Mutating a minibinder against a Rieske domain-containing protein

The target, a Rieske domain-containing protein from Rikenellaceae: MKTRSAIIAIAVLSFLGCAKEEKPVLPQTMVNLAISLTDPSYILLQNPLTAAKVSYFNALPVGYLGNGVIIVNTGTGYNAFDATCTNQDRKSITIVDQFFGECPVCKTRYNLLNGYAEGKGNLHLQRYNVTPNGNTLYVHN

The starting binder, 63 residues long: NPEDYERDFLEEIAQALEAIKKLPPAQRRKKIKILRRLLKSQRYSEEFTKEVNEIIDEVEAEN

This is the structural model for those sequences.
């Protein structure tokens, strides 16, 4: 005589009721590009915690003001950010110390895993969607 | 919303740690150093920071 209670999978699906409505931090810009992970410029993105900056697609500058798009491998997926400094200068940030972005003018640093600026109150980077398909990453808004 | 930022980071770092475990030891140590710098660079709560560092310590010790 043993009655095991029905396993109530109380999936605490805390439905994360945050539909994260990210307010735009830059003026609207069309981003629709693709990169190949077998391209020598982007093959590093096959490794976790790597980042690469895409400045051109089909010979045209990409990102807001043509400042580029940074793509990162998070370990299990990819994130993409506009390379425009969201502080005052609207300059193109550079990748420093492997996994930080840095504005060359105001020196604001960004955590490239999630696009958040160092320091309280600074705006995060503008994010774009990444759709992987085989060895191709499609980056789009 | 600060709690969303901590949850997002925790999820991202846990996934990164799983990927890092598959790397050769020298590369794994290098990536762990990156993760600790990211944690320090964001002003998360002291309690959260302690918890994440403990998770990283466990992965580092699993050799």
């Amino acid at each position: 005589m043993k009655t095991r209670s029905a396993i109530i999978a109380i999936a605490v699906l805390s439905f994360l009721g945050c539909a994260k409505e990210e307010k735009p931090v830059l003026p609207q810009t069309m981003v629709n590009l693709a990169i190949s992970l077998t391209d020598p410029s982007y093959i590093l993105l096959q490794n976790p915690l790597t980042a690469a900056k895409v400045s051109y697609f089909n010979a045209l500058p990409v990102g807001y003001l043509g400042n580029g798009v940074i793509i990162v491998n998070t370990g299990t997926g990819y994130n993409a950010f506009d390379a425009t400094c969201t502080n005052q200068d609207r300059k193109s940030i550079t990748i420093v110390d492997q996994f930080f972005g840095e504005c060359p003018v105001c020196k604001t640093r960004y955590n490239l895993l999630n696009g958040y600026a160092e320091g309280k109150g600074n705006l995060h980077l503008q994010r774009y969607n990444v759709t992987p398909n085989g060895n191709t990453l499609y980056v789009h808004n | 919303n600060p709690e969303d930022y901590e949850r997002d980071f925790l999820e991202e770092i846990a996934q990164a740690l799983e990927a890092i475990k598959k790397l050769p030891p020298a590369q794994r140590r290098k990536k762990i150093k990156i993760l600790r710098r990211l944690l320090k660079s964001q002003r998360y709560s002291e309690e959260f920071t302690k918890e994440v560092n403990e998770i990283i310590d466990e992965v580092e010790a699993e050799n």

The binder's first two helices meet a site with nonpolar target residues, including P48, L49, F99, F100 and L113, alongside polar ones such as T76, Q98 and N111. All structures and binding changes here are computed by a model, not measured. Each design is made from, and compared with, the best so far, called the parent.

What does L38I, in binder helix 2, do?

Prediction: Predicted binding is improved, and L38I is carried forward. Leucine lies against target F99, F100, N111 and L113; isoleucine keeps all but L113, and the binder shifts. A side chain that branches nearer the backbone may fit this largely nonpolar patch better.

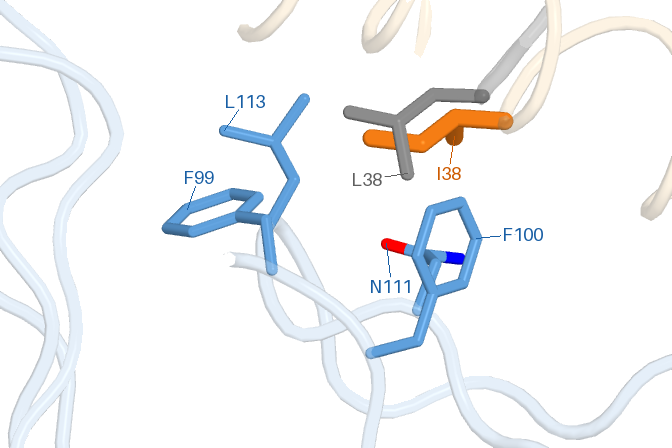
L38I beside target F99, F100, N111 and L113, with the old side chain gray, the new one orange and target residues blue. Only one of the repeated predictions is pictured each time, with dashes for its possible hydrogen bonds; only those that persist from model to model count as bonds in the text.

How does I34W, a turn earlier in helix 2, fare?

Prediction: It is a far poorer predicted binder. Binder I34 rests on target F99, whereas the tryptophan design cannot be placed reliably. The bulky ring probably needs more room than this spot offers.

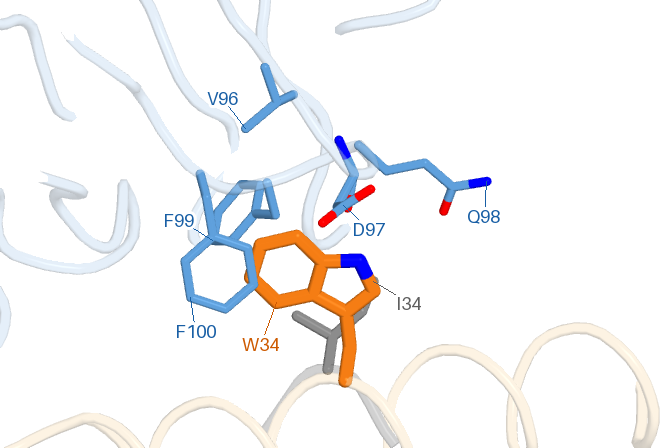
I34W laid onto the parent's pose, near target Q98, F99 and F100.

What follows from I13D in helix 1?

Prediction: Predicted binding is greatly reduced. The isoleucine only grazes target L113, yet the mutant has no dependable binding position. Aspartate, charged and a poor helix former, may disturb the binder's own fold.

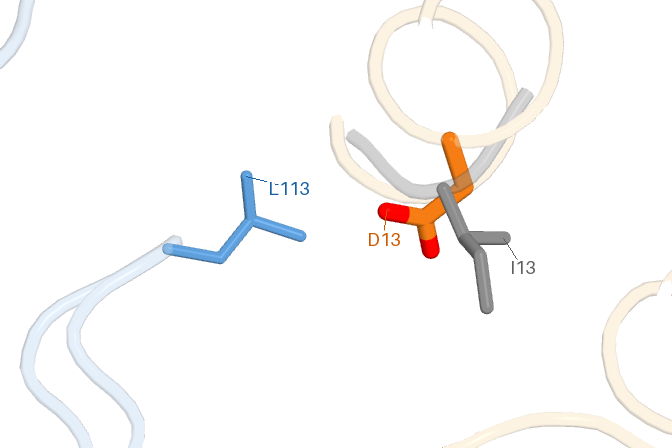
I13D near target L113.

Does reversing a charge in helix 2 with K33E matter?

Prediction: Predicted binding is essentially unchanged, and the parent stays. Neither side chain makes lasting contact with the target, which likely explains the tolerance. Binder I20 gains contact with target P48, to no evident benefit.

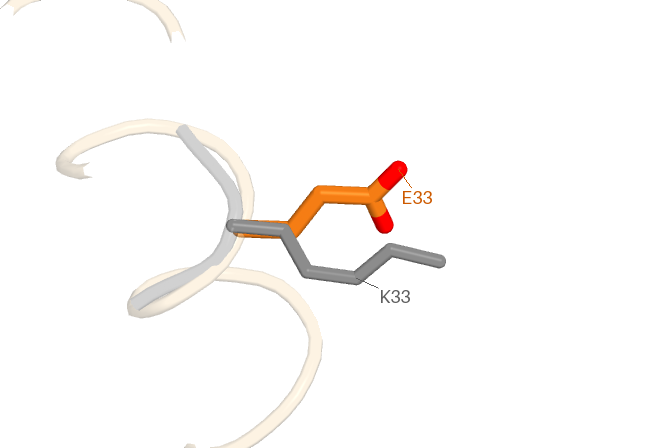
K33E, with no target residue close enough to draw.

What happens when I34Q and Q42I are combined in helix 2?

Prediction: The design is predicted to bind far more weakly. In the parent, I34 meets target F99, while Q42 skims target N111 and Y116 to E118. The mutant's placement is uncertain. Polar glutamine may be a poor partner for the F99 ring, but either mutation could be responsible.

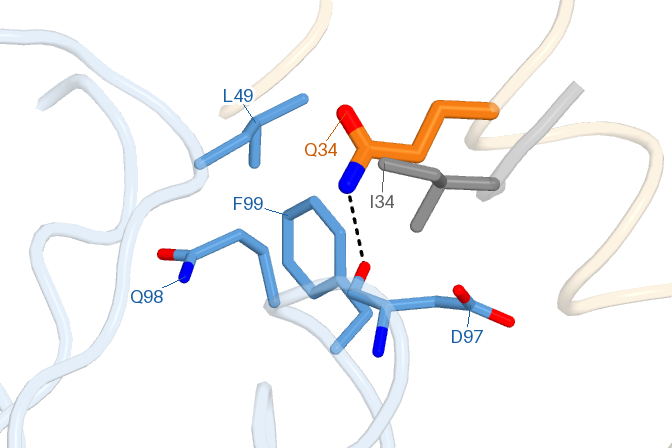
I34Q near target L49, Q98 and F99.

What is the effect of R37L in helix 2?

Prediction: Predicted binding is sharply reduced. Arginine lies against target F100 and forms a salt bridge with target D97, though it also sits near the target's positive R109. Leucine keeps only F100, suggesting that reaching D97 is worth more than escaping the repulsion.

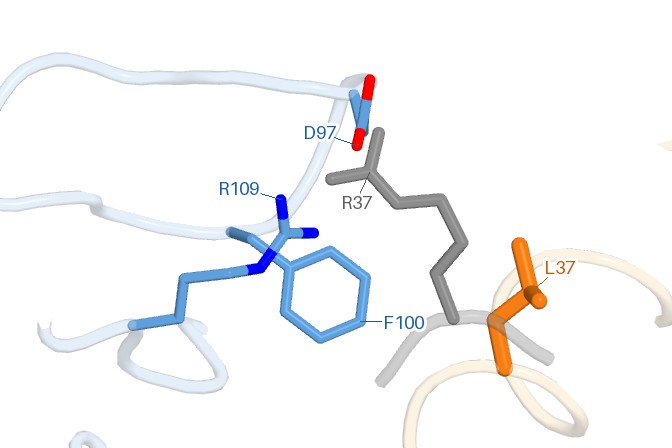
R37L with target D97, F100 and R109.

How do E12T in helix 1 and K31L in helix 2 fare together?

Prediction: They make a much poorer predicted binder. Binder E12 touches target L113 and hydrogen-bonds to N114; binder K31 lies along target L49 and hydrogen-bonds to the backbone of P48 and L49. No reliable arrangement emerges for the mutant. Threonine is short and leucine's side chain cannot hydrogen-bond, so both may contribute.

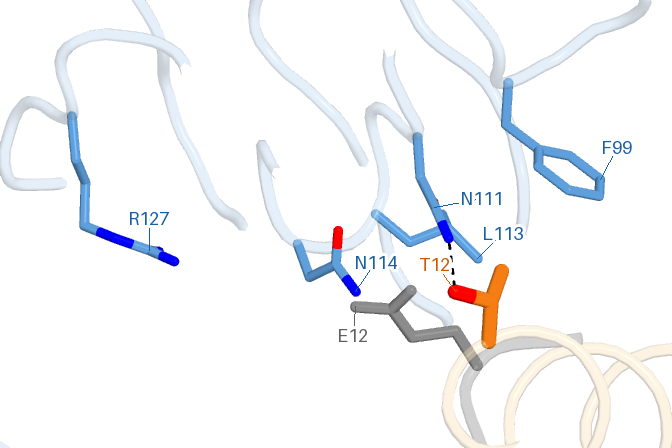
E12T near target L113, N114 and R127.

What about I38K in helix 2 with R43L in the following loop?

Prediction: Much weaker binding is predicted. The parent's I38 sits against target F99, F100 and N111, while its R43 just brushes target G119 and K120. The mutant finds no convincing position. Burying a charge beside aromatic rings is a plausible cause, though I38K is not tested alone.

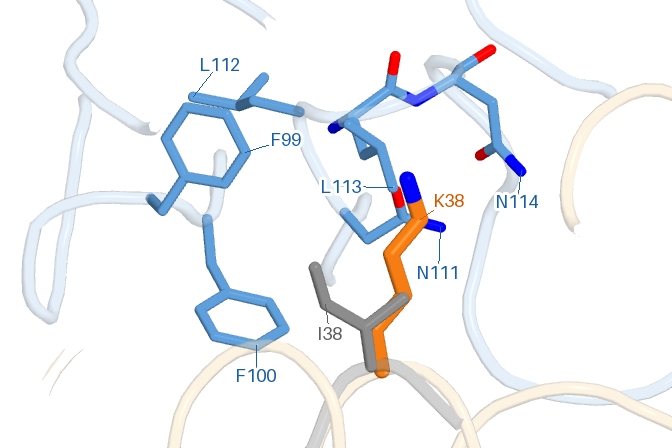
I38K laid onto the parent's pose, near target F99, F100 and N111.

What comes of L23I, in the loop after helix 1, with S41Q in helix 2?

Prediction: Predicted binding is greatly reduced. Binder residue 23 nearly loses target P48, and residue 41 trades target E118 for F100. Elsewhere, binder D8 hydrogen-bonds to target Y116 and binder E11 meets target F15, but binder R7 approaches the like-charged target K20. The losses and repulsion may outweigh the gains.

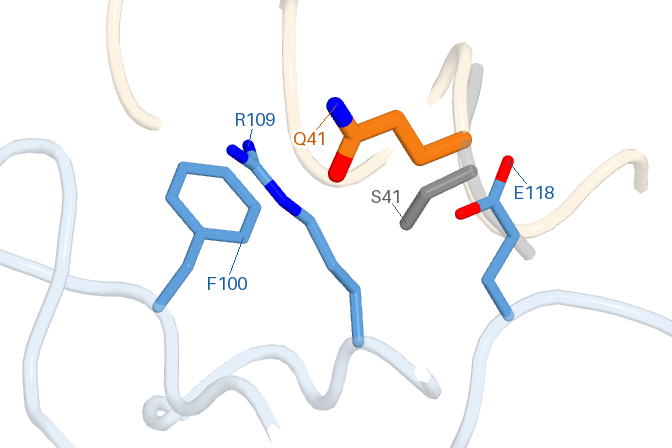
S41Q with target F100, R109 and E118.

How does the binder respond to E12G with R37K?

Prediction: It becomes a far poorer predicted binder. Glycine loses the hydrogen bond to target N114 and most contact with L113. Lysine keeps target F100 but, despite its charge, loses the D97 salt bridge. The binder shifts, and its D8 gains a hydrogen bond to target Y116, apparently too little compensation.

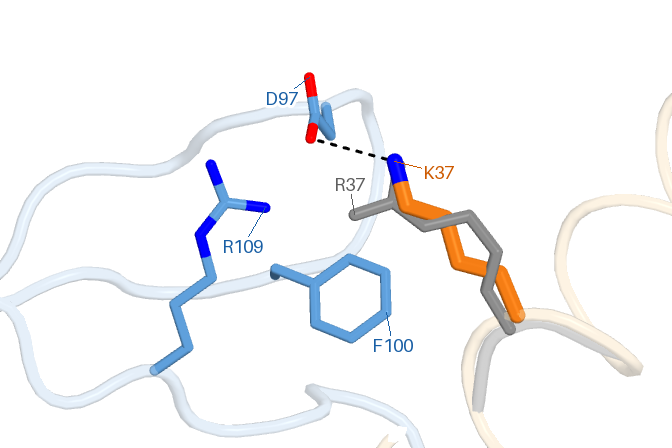
R37K with target D97, F100 and R109.

What do Y5R in helix 1 and N53R in helix 3 do?

Prediction: The design is predicted to bind more tightly and becomes the parent. Binder R5 lies on target Y116 as tyrosine did, and residue 53 has no steady target partner before or after. Binder I34 gains target F100, while binder I38 exchanges target F99 for L113. These contacts do not clearly explain the gain or assign it to either mutation.

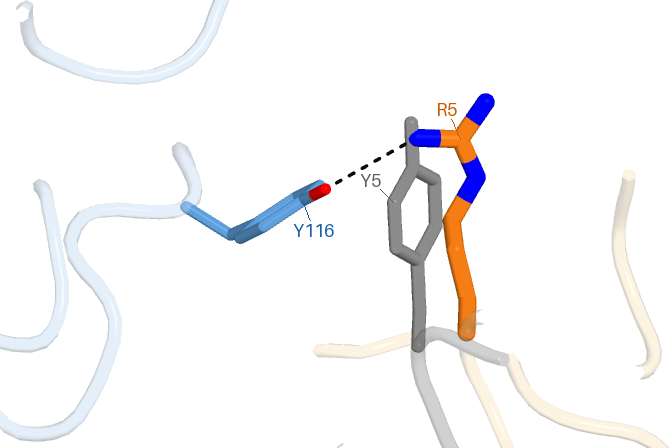
Y5R beside target Y116.

What does E12N do alone?

Prediction: Predicted binding is strongly reduced. Glutamate lies against target L113 and N114 and hydrogen-bonds to the latter; with asparagine, the binder's position is unresolved. Asparagine can also hydrogen-bond, so glutamate's length or charge probably matters. The threonine and glycine tried earlier likewise lack both.

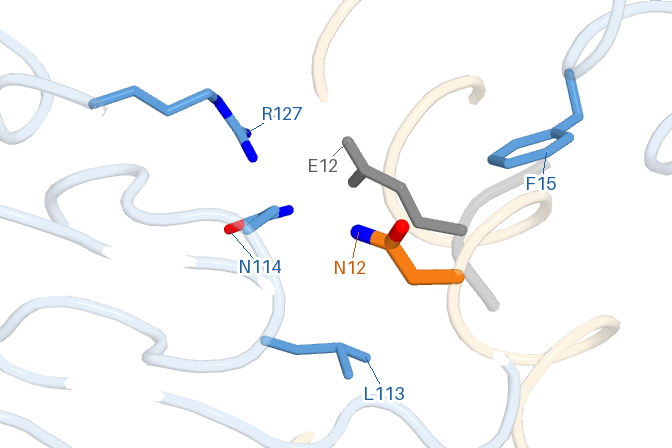
E12N near target L113, N114 and R127.

How does A16V in helix 1 fare with I55Y in helix 3?

Prediction: This is a poorer predicted binder. Valine presses on target L49, which alanine only grazed, and residue 55 stays on target I8. However, binder E12 loses its hydrogen bond and contact with target N114, and binder I20 loses target L49. Added bulk at either position may displace these contacts.

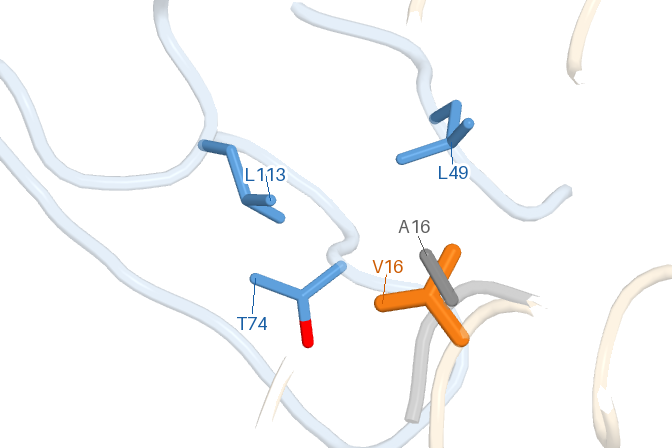
A16V with target L49, T74 and L113.

What is the result of K31S in helix 2?

Prediction: The design is predicted to bind much more weakly. Serine only brushes target P48, losing lysine's contact with L49 and its hydrogen bonds to the target backbone. The binder shifts: its Q15 loses a hydrogen bond to target T76, and its L35 and R37 leave target L49 and F100, respectively. Binder F9 gains target N111 and L113, and binder R43 forms a salt bridge with target E118. Lysine's long chain and amino tip seem to anchor the original arrangement.

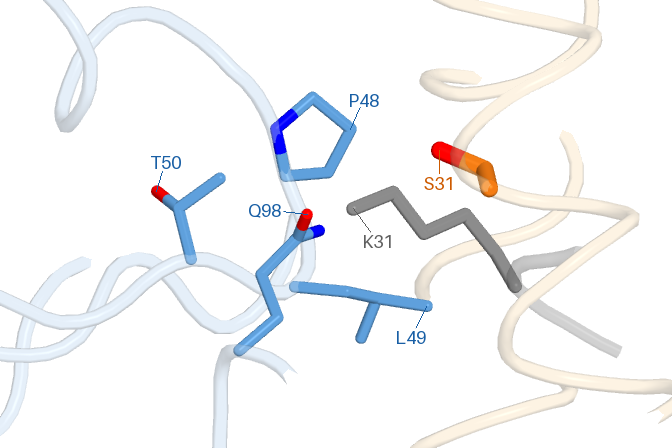
K31S near target P48, L49 and Q98.

What happens with Q42E in helix 2 and E51S in helix 3?

Prediction: Predicted binding is reduced. Binder E42 hydrogen-bonds to target N111, which glutamine only skimmed, and residue 51 has no lasting target contact in either form. The contacts do not explain the decline.

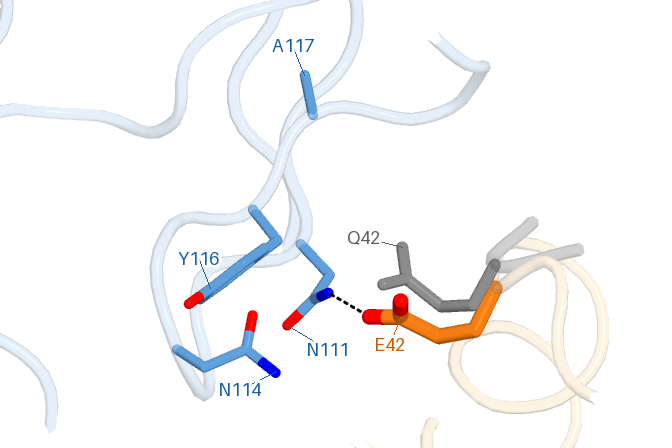
Q42E near target N111, Y116 and A117.

What do A19G in helix 1 and R43G in the loop after helix 2 do?

Prediction: They give a better predicted binder, and both are kept. Alanine rests on target P48 and G75, whereas G19 only grazes these and T76. Binder residue 43 still just brushes target G119 and K120. Binder I38 loses target L113, but binder R5 hydrogen-bonds to the backbone of target G121, binder E18 meets target T76, and binder S41 forms a backbone-to-backbone hydrogen bond with target G119. Either glycine, small and flexible, may let the binder settle into these contacts.

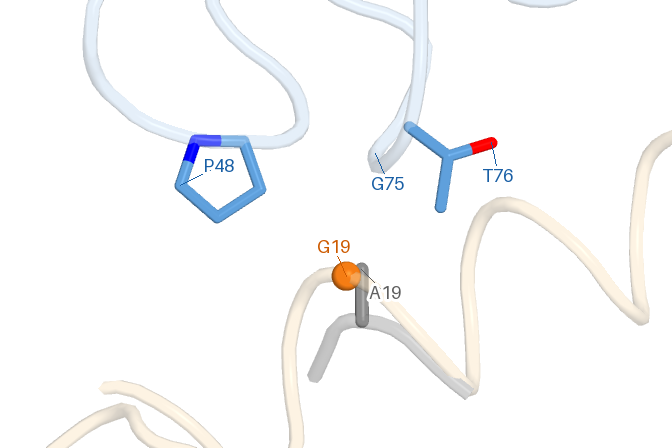
A19G with target P48, G75 and T76.

The best design carries Y5R, A19G, L38I, R43G and N53R. It has a confidently modelled interface and is predicted to bind far more tightly than the start: NPEDRERDFLEEIAQALEGIKKLPPAQRRKKIKILRRILKSQGYSEEFTKEVREIIDEVEAEN

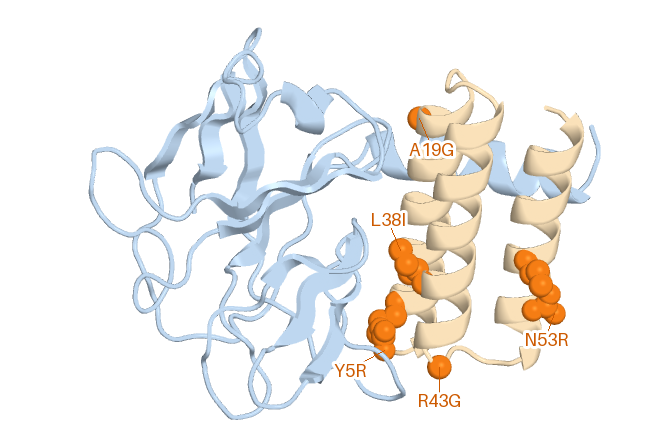
The final complex, with the target pale blue, the binder pale orange and side chains that differ from the start as orange spheres.

Against this target, the predictions favor medium-sized nonpolar side chains at binder positions 34 and 38, facing the patch around target F99 and F100. Isoleucine does best of those tried at both. They also favor long, charged binder residues nearby: E12 for target L113 and N114, K31 for target L49 and its backbone, and R37 for target D97 and F100. Arginines at binder positions 5 and 53 and glycines at 19 and 43 are supported only as pairs.

The predictions argue against shortening binder residues 12, 31 or 37, placing tryptophan at 34, or putting aspartate at 13. Paired mutations also cast doubt on glutamine at 34 and lysine at 38. They favor preserving the central contacts, since a new hydrogen bond or salt bridge elsewhere does not make up for losing the anchors at 12, 31 or 37 in these designs.